The target was the CRISPR-associated endoribonuclease Cas6 from Finegoldia.

Target sequence: MRFDVNITLSDKEIPKDKNRMFLSFIKHNLSKNNKKCFEELYGKGITNRKSFAMASYLPGAIFNENTITIPNKKIKLTISVVDMELGVEIFNSMMGSANSTYRYKDCELTTTSVKLLREKRIENSNEIFKTLSPIVIRDHVREDNKDWFYDLSDAKGQEIFVRNLKYQLEEEFPESKYFLDELEVEVLKNKKTVAKNYGINVQCNLCVLKINAKSEILEHIYKSGVGSYKSQGFGLFDII

Starting minibinder sequence: NDASWESLLRLLRIMRRYLLSEDASFGGDEENLENFIWFLRELARRYRGNPDRVEVFEEFIRFVEEKLQ

Backbone model:
């Protein structure tokens, strides 16, 4: 399930750590309108926690040192959810906040509309994906207790991306494990960038990928998003 | 399973309210209404083993189609 949330801002200036603000906004709407869904996403002691992917569209954005300027004070969030029940519950929660205002620090976010999107039905064994939000390729090194972030332009970055994607698929889509040897990723275009995320700078990738896999795997990737921090506004695709 | 159905019925109630109010946030956009019909058809296909649930979606499709005319 895929939908847009259209938002009007009280101020042109938003924090550079924008996904933190957007997740706070979503969390607020869920806690207000659907406590059961809120507990499924944010509750303690949950095994196999469900998730969603998100991207933001910031028309005419000017990126400053500590802020982002949105000249027209209008933004759009795209949310995608592979689990149909969770998707409907999140959609209902966003619709329940239509014309409501949420205050985050010095900025007010007003939901003006929620729009359902059509999803492409994937019937073929390959698709070309374009990032709507950048992909994070994280590897945690236990010895140093440090995170490493990889570039999809590098052979090592592609190796870690595919490894992490197989781990994600094994967890989220267990039936896929019998078909993971068929999974192939070709990087058609990549641009390395940096996003501020919860106070840290995270290296990420804006890319166009050709992915060969069983159509059900491609559908899962399309709906669920990919990569590290996908529930924090990273790794959402569109099909071109 | 019953929770999933209750969530879908809640969605339909919310949508009906907006469609009747002619609120520009949803019901005033022809593309948004067409996308909602598409989604209802996907639901009807998913629940094709349950005729009573399929009829709920088909009835709502007819309601939205009248709104597009």
């Amino acid at each position: 399930m895929r939908f847009d949330v259209n938002i009007t801002l009280s101020d042109k200036e938003i924090p550079k750590d924008k996904n933190r603000m957007f997740l706070s906004f979503i969390k607020h709407n869920l806690s207000k309108n659907n406590k059961k869904c809120f507990e499924e996403l944010y509750g303690k002691g949950i095994t196999n926690r469900k998730s969603f992917a998100m991207a933001s569209y910031l028309p005419g954005a000017i990126f400053n040192e500590n802020t982002i300027t949105i000249p027209n004070k209008k933004i759009k969030l795209t949310i995608s959810v592979v689990d149909m029940e969770l998707g409907v519950e999140i959609f209902n929660s966003m619709m329940g906040s239509a014309n409501s205002t949420y205050r985050y620090k010095d900025c007010e976010l007003t939901t003006t509309s929620v729009k359902l999107l059509r999803e492409k039905r994937i019937e073929n064994s390959n698709e070309i994906f374009k990032t709507l939000s950048p992909i994070v390729i994280r590897d945690h090194v236990r010895e140093d207790n440090k995170d490493w972030f990889y570039d999809l332009s590098d052979a090592k970055g592609q190796e870690i991306f595919v490894r992490n994607l197989k781990y994600q698929l094994e967890e989220e889509f267990p039936e896929s494990k019998y078909f993971l040897d068929e999974l192939e990723v070709e990087v058609l275009k990549n641009k390395k960038t940096v996003a501020k995320n919860y106070g840290i700078n995270v290296q990420c990738n804006l890319c166009v990928l050709k992915i060969n896999a069983k159509s059900e795997i491609l559908e899962h990737i399309y709906k669920s998003g990919v990569g590290s921090y996908k529930s924090q506004g990273f790794g959402l695709f569109d099909i071109i | 399973n019953d929770a999933s159905w209750e969530s879908l019925l809640r969605l339909l109630r919310i949508m009906r309210r907006y469609l009747l109010s002619e609120d520009a946030s949803f019901g005033g956009d022809e593309e948004n209404l067409e996308n909602f019909i598409w989604f209802l058809r996907e639901l009807a296909r998913r629940y094709r083993g349950n005729p009573d649930r399929v009829e709920v979606f088909e009835e709502f499709i007819r309601f939205v189609e009248e709104k597009l005319q």

Every binding outcome here was computed from a predicted structure, and none was measured.

The first candidate swapped the binder's S to R at position 4 and R to A at position 46. S4 had packed and hydrogen-bonded against target E85, while R46 had grazed target M84. The pair was predicted to be neutral, leaving the starting design as the running best. R4 lay against M84, and A46 made no lasting contact.

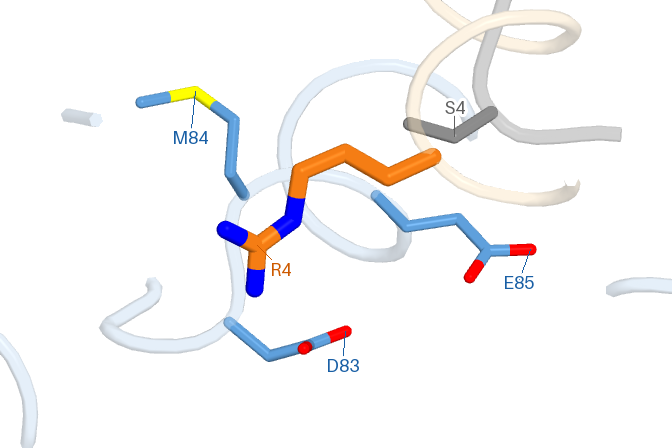
S to R at position 4 near target M84 and E85, with the old side chain gray, the new one orange and target residues blue. Dashes in these pictures mark polar contacts in a single prediction; the text goes by what most predictions agree on, which may be fewer bonds.

Next came R to Q at position 10, which had formed a salt bridge with target E89, and F to Y at position 26, which had rested on target M95. This candidate ranked higher and became the running best. Q10 gave up the bridge, while Y26 reached target A98, S113 and V114 as well as M95. The broader ring contact may have helped, but neither swap was tested alone.

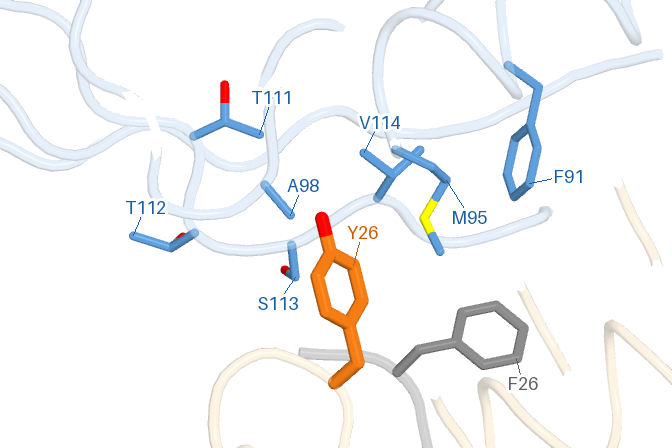
F to Y at position 26, with target M95, A98, S113 and V114.

S to L at position 25 was paired with W to D at position 38. The serine had hydrogen-bonded to target N99, and the tryptophan had covered target R118 and E119. The result was a predicted loss. L25 made no stable contact, and binder E42 lost its salt bridge to target R121. D38 bridged to R118, apparently too little compensation.

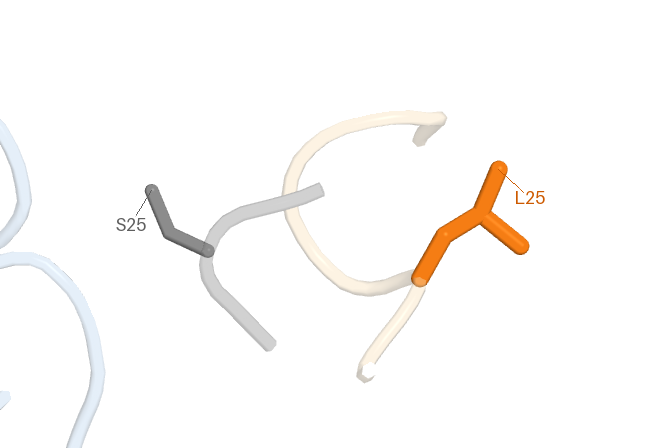
S to L at position 25, with no target residue near enough to draw.

Another candidate swapped N to Q at position 35 and R to W at position 46. N35 had hydrogen-bonded to target R118 and the L116 backbone, and R46 had leaned on target M84. It ranked far lower. Q35 touched L116 and R118 without either bond, and W46 lost contact. The extra methylene probably put the amide out of register.

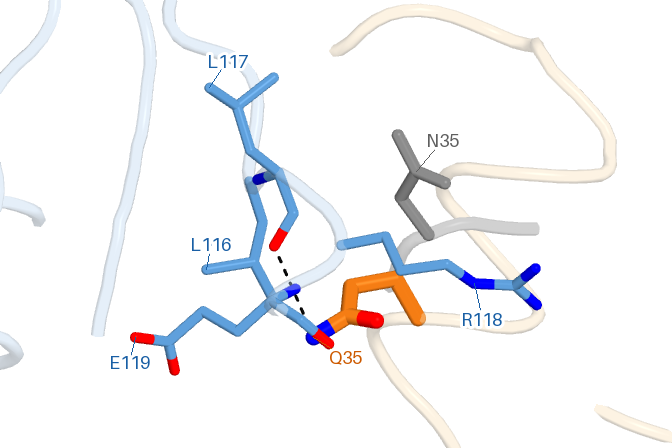
N to Q at position 35, beside target L116 and R118.

M to P at position 15, which had contacted target F91, came with E to Y at position 34, which had brushed target R118. This was a poorer predicted binder. Y34 remained marginal, and P15 no longer held F91. Proline may also have strained the first helix.

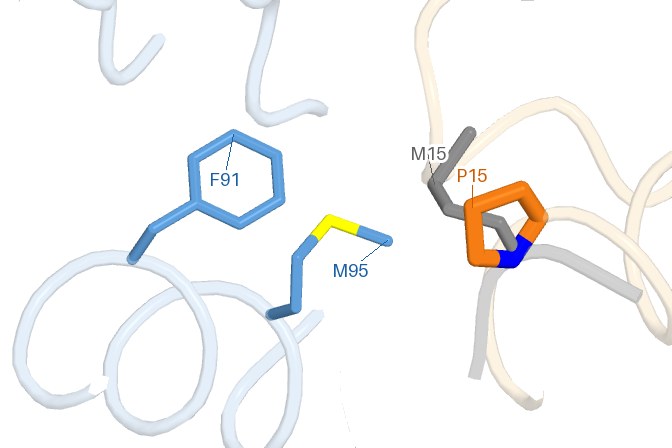
M to P at position 15, near target F91 and M95.

The swaps W to E at position 38 and R to M at position 46 replaced a ring lying on target R118 and E119 and a chain touching target M84. They were predicted to be deleterious. M46 retained M84, but E38 met only R118. With both acidic replacements at 38, the loss of the broad indole surface was a plausible cause.

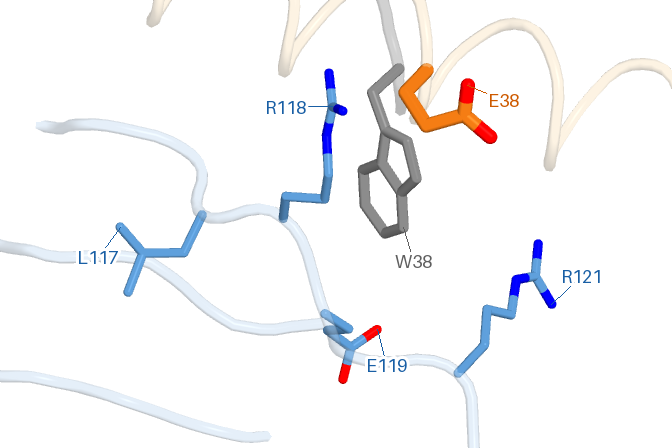
W to E at position 38, with target R118 and E119.

S to N at position 4, which sat against target E85, accompanied N to M at position 35, the hydrogen-bond partner of target L116 and R118. By the model, this candidate was far less likely to bind. N4 kept its contact, and M35 lay along target L116, L117 and R118 without hydrogen bonds. Like glutamine, methionine suggested that packing could not replace those bonds.

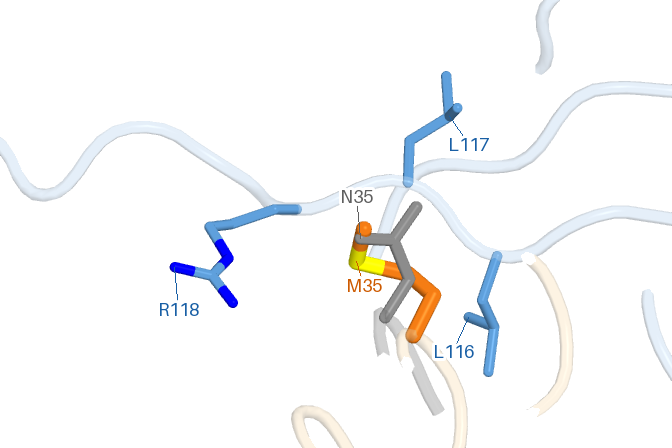
N to M at position 35, alongside target L116, L117 and R118.

In the first helix, L to I at position 8 was combined with L to R at position 11. Both leucines had touched target V88, and L11 also F91. A predicted gain followed, making this the running best. The binder shifted: I8 met target M84 and E85, while R11 formed salt bridges with E85 and E89 and a backbone hydrogen bond with N92. Binder M15 additionally reached target M1, V88 and L116. Charge pairing and the reseated methionine could both have contributed.

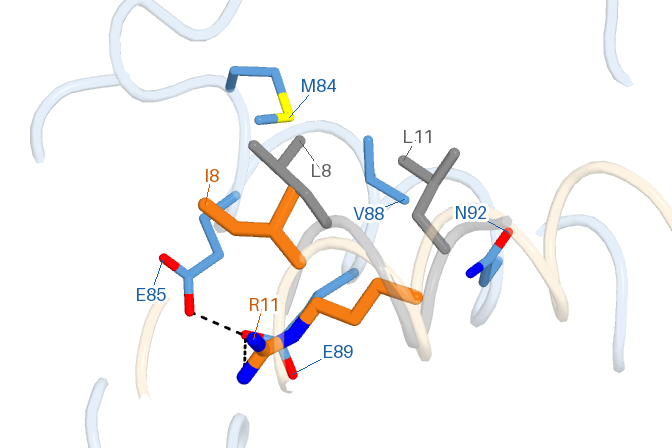
L to I at position 8 and L to R at position 11, with target M84, E85, V88, E89 and N92.

The following candidate carried S to G at position 4, barely in reach of target E85, and R to W at position 11, which had bridged E85 and E89. It ranked lower. G4 stayed peripheral, and W11 settled on target M1, V88, F91 and N92 in a shifted pose, while binder M15 lost M1 and V88. The ring seemingly took over methionine's space while forfeiting the salt bridges.

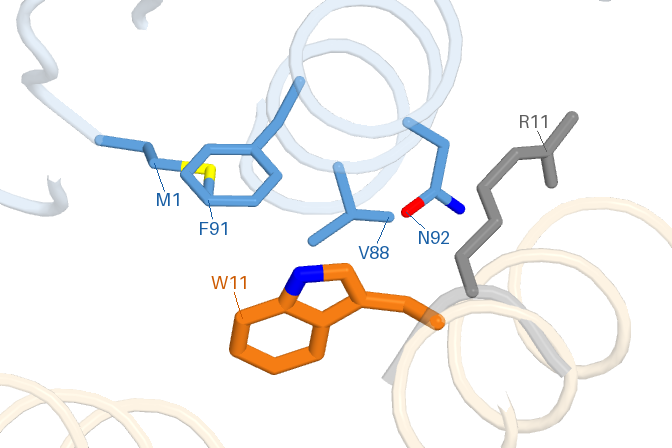
R to W at position 11, among target M1, V88, F91 and N92.

S to G at position 4 was then joined by S to A at position 25. These serines had only skimmed the target, at E85 and at A98 and N99 respectively. The ranking was essentially unchanged, and the running best stayed. G4 lost contact and A25 remained marginal, so neither hydroxyl seemed important. This pointed to W11 as the cause of the preceding loss.

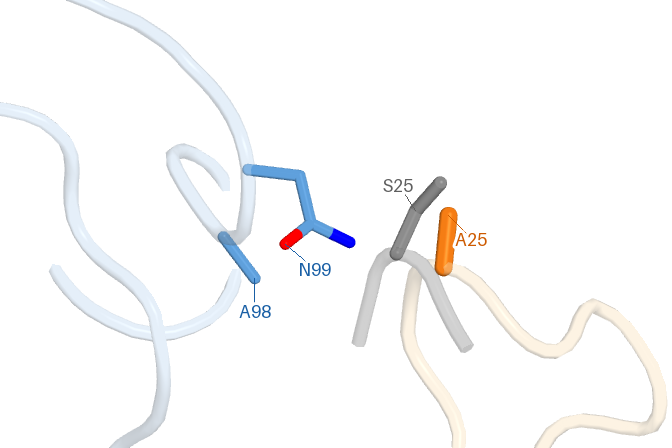
S to A at position 25, near target A98 and N99.

R to W at position 11 was also tried with R to K at position 46. The first arginine had engaged target E85, E89 and N92, and the second had hardly reached M84. The combination was a predicted loss. The pose moved, with W11 on target V88 and N92, and K46 bridging D83 and E85. Those new bridges apparently could not replace the ones from R11.

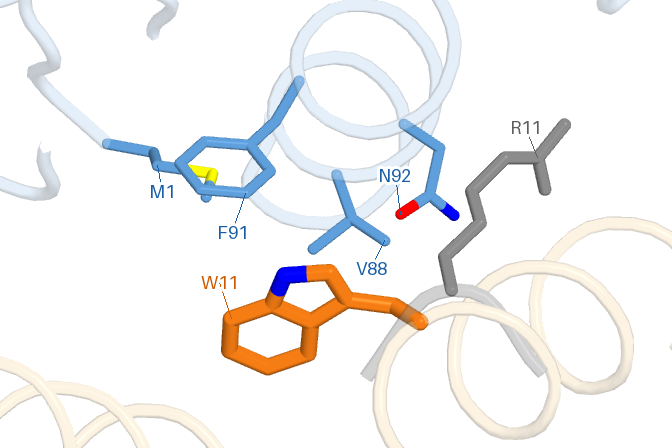
R to W at position 11, beside target V88 and N92.

A further candidate combined R to W at position 11, the partner of target E85 and E89, with S to A at position 25, on the fringe of target A98 and N99. It was less likely to bind, by the model. The binder shifted again, placing W11 on target V88, F91 and N92 and pulling binder M15 off target M1. Since A25 had been tolerated before, tryptophan was the likely cause.

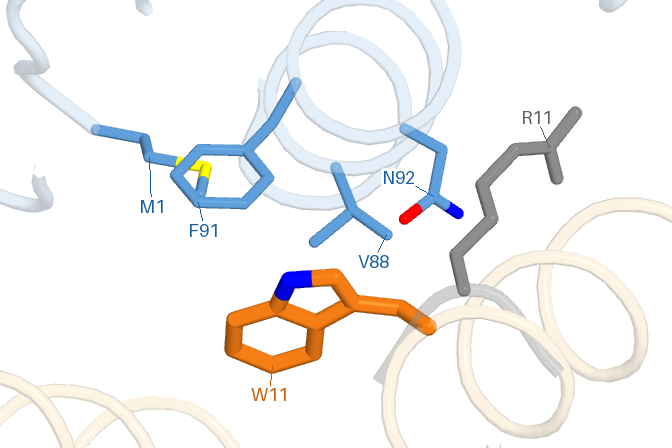
R to W at position 11, with target V88, F91 and N92.

R to K at position 46, which had grazed target M84, was paired with E to R at position 66, which had no regular target partner. These swaps were predicted to be neutral and were not kept. Neither new residue held a contact, consistent with peripheral sites.

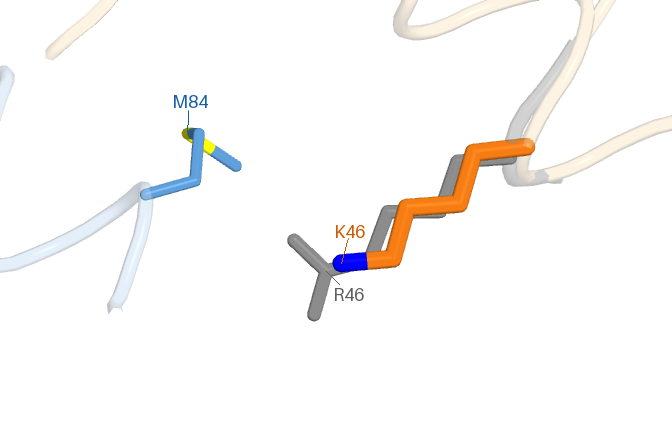
R to K at position 46, near target M84.

The second helix received F to W at position 39 and E to R at position 42. F39 had nestled among target M1, M84, V88 and L116, and E42 had bridged to target R121. The candidate was a poorer predicted binder. W39 kept the same partners, but R42 lost the bridge. Placing a positive charge near R121 probably hurt, though the larger ring could also have been responsible.

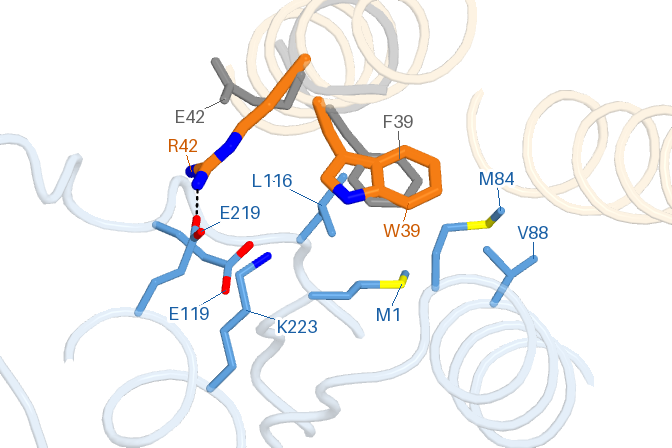
F to W at position 39 and E to R at position 42, with target M1, M84, V88, L116 and E119.

Y to F at position 26, now touching only target M95, came with E to R at position 65, which had no lasting contact. The candidate ranked about level and was set aside. F26 touched target M95, A98 and T112 through V114, while R65 stayed unengaged. The tyrosine hydroxyl thus looked dispensable, casting doubt on its role in the earlier gain.

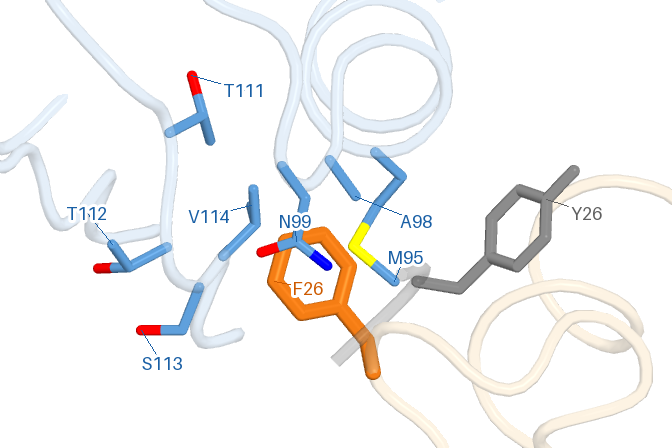
Y to F at position 26, with target M95, A98, T112, S113 and V114.

S to H at position 7, which had brushed target E85, accompanied F to Y at position 36, which had rested on target L116. No appreciable change was predicted, and the running best was retained. H7 packed against E85 and Y36 kept L116, suggesting room for modest variation at both sites.

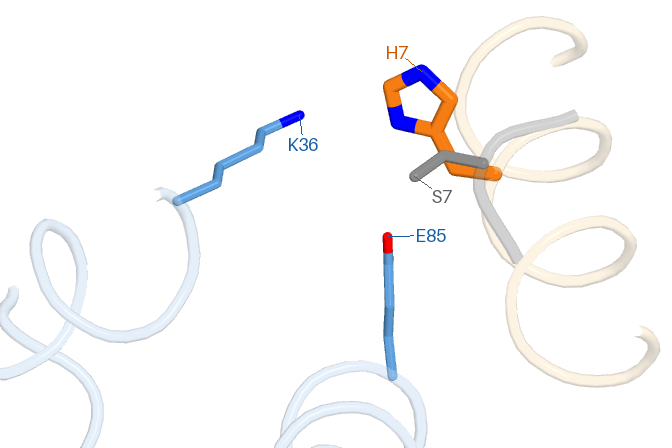
S to H at position 7, near target K36 and E85.

R to W at position 11 was combined with M to I at position 15. R11 had bridged target E85 and E89, and M15 had spanned target M1, V88, F91 and L116. A large predicted loss resulted. W11 occupied M1, V88, F91 and N92, while I15 retained only F91. The shorter, branched isoleucine probably compounded the missing salt bridges.

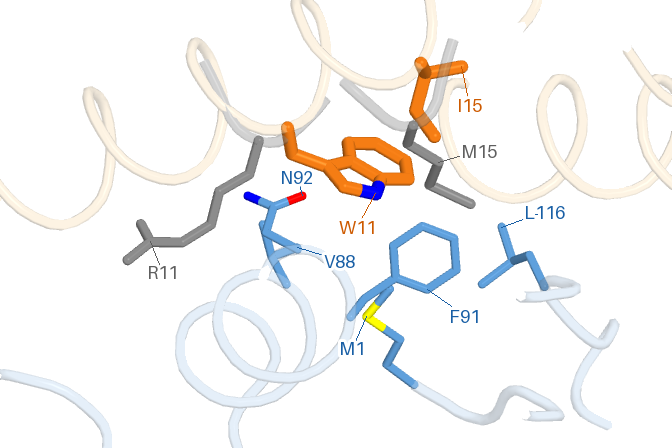
R to W at position 11 and M to I at position 15, with target M1, V88, F91, N92 and L116.

I to L at position 8, which had touched target M84 and E85, was paired with M to F at position 15, seated on target M1, V88, F91 and L116. This candidate ranked far lower. L8 lost M84 and binder F36 lost L116, yet F15 kept all of methionine's partners. The rigid ring may have fitted poorly, but the contacts did not explain so large a drop.

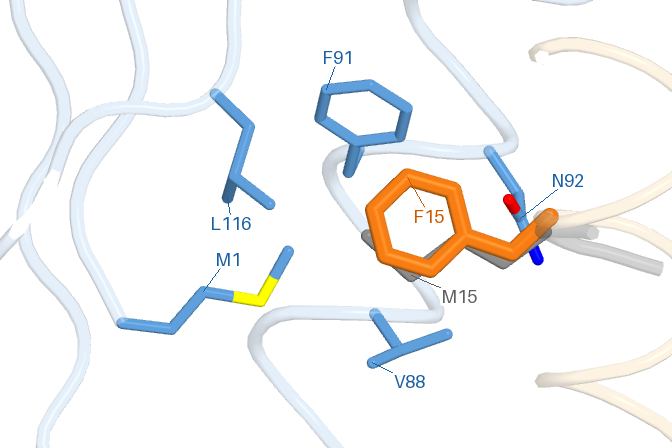
M to F at position 15, among target M1, V88, F91 and L116.

The overall best was the eighth candidate, which carried I8, Q10, R11 and Y26. It ranked far higher than the starting design, with a confidently predicted interface.

Final sequence: NDASWESILQRLRIMRRYLLSEDASYGGDEENLENFIWFLRELARRYRGNPDRVEVFEEFIRFVEEKLQ

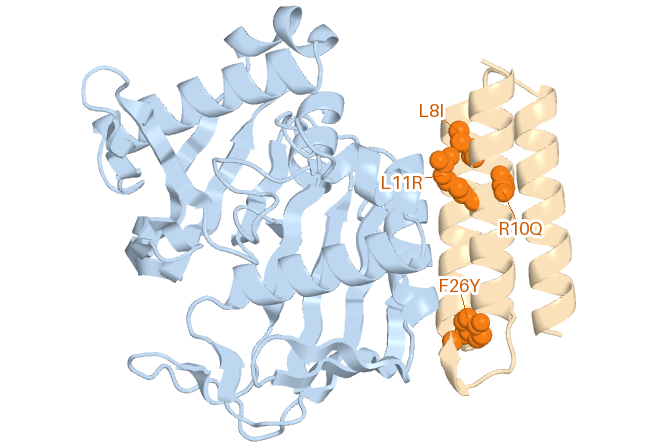
The final complex, with the target pale blue, the binder pale orange and side chains differing from the start as orange spheres.

Overall, the predictions favored a nonpolar core flanked by well-placed polar contacts. Flexible M15 and aromatic F39 on the binder covered the target patch of M1, M84, V88, F91 and L116, with I8 at its edge and either F or Y at position 26 on target M95. Target E85 and E89 favored arginine at binder position 11, and the L116 backbone and R118 favored the short amide of N35. Binder W38 supplied a broad face for target R118 and E119, and acidic E42 paired with target R121.

The predictions argued most clearly against tryptophan at binder position 11. Glutamine or methionine at 35, acids at 38, proline, isoleucine or phenylalanine at 15, and W39 with R42 also accompanied predicted losses, although each came in a paired swap. Binder positions 4, 7, 25, 46, 65 and 66 tolerated some swaps without predicted benefit.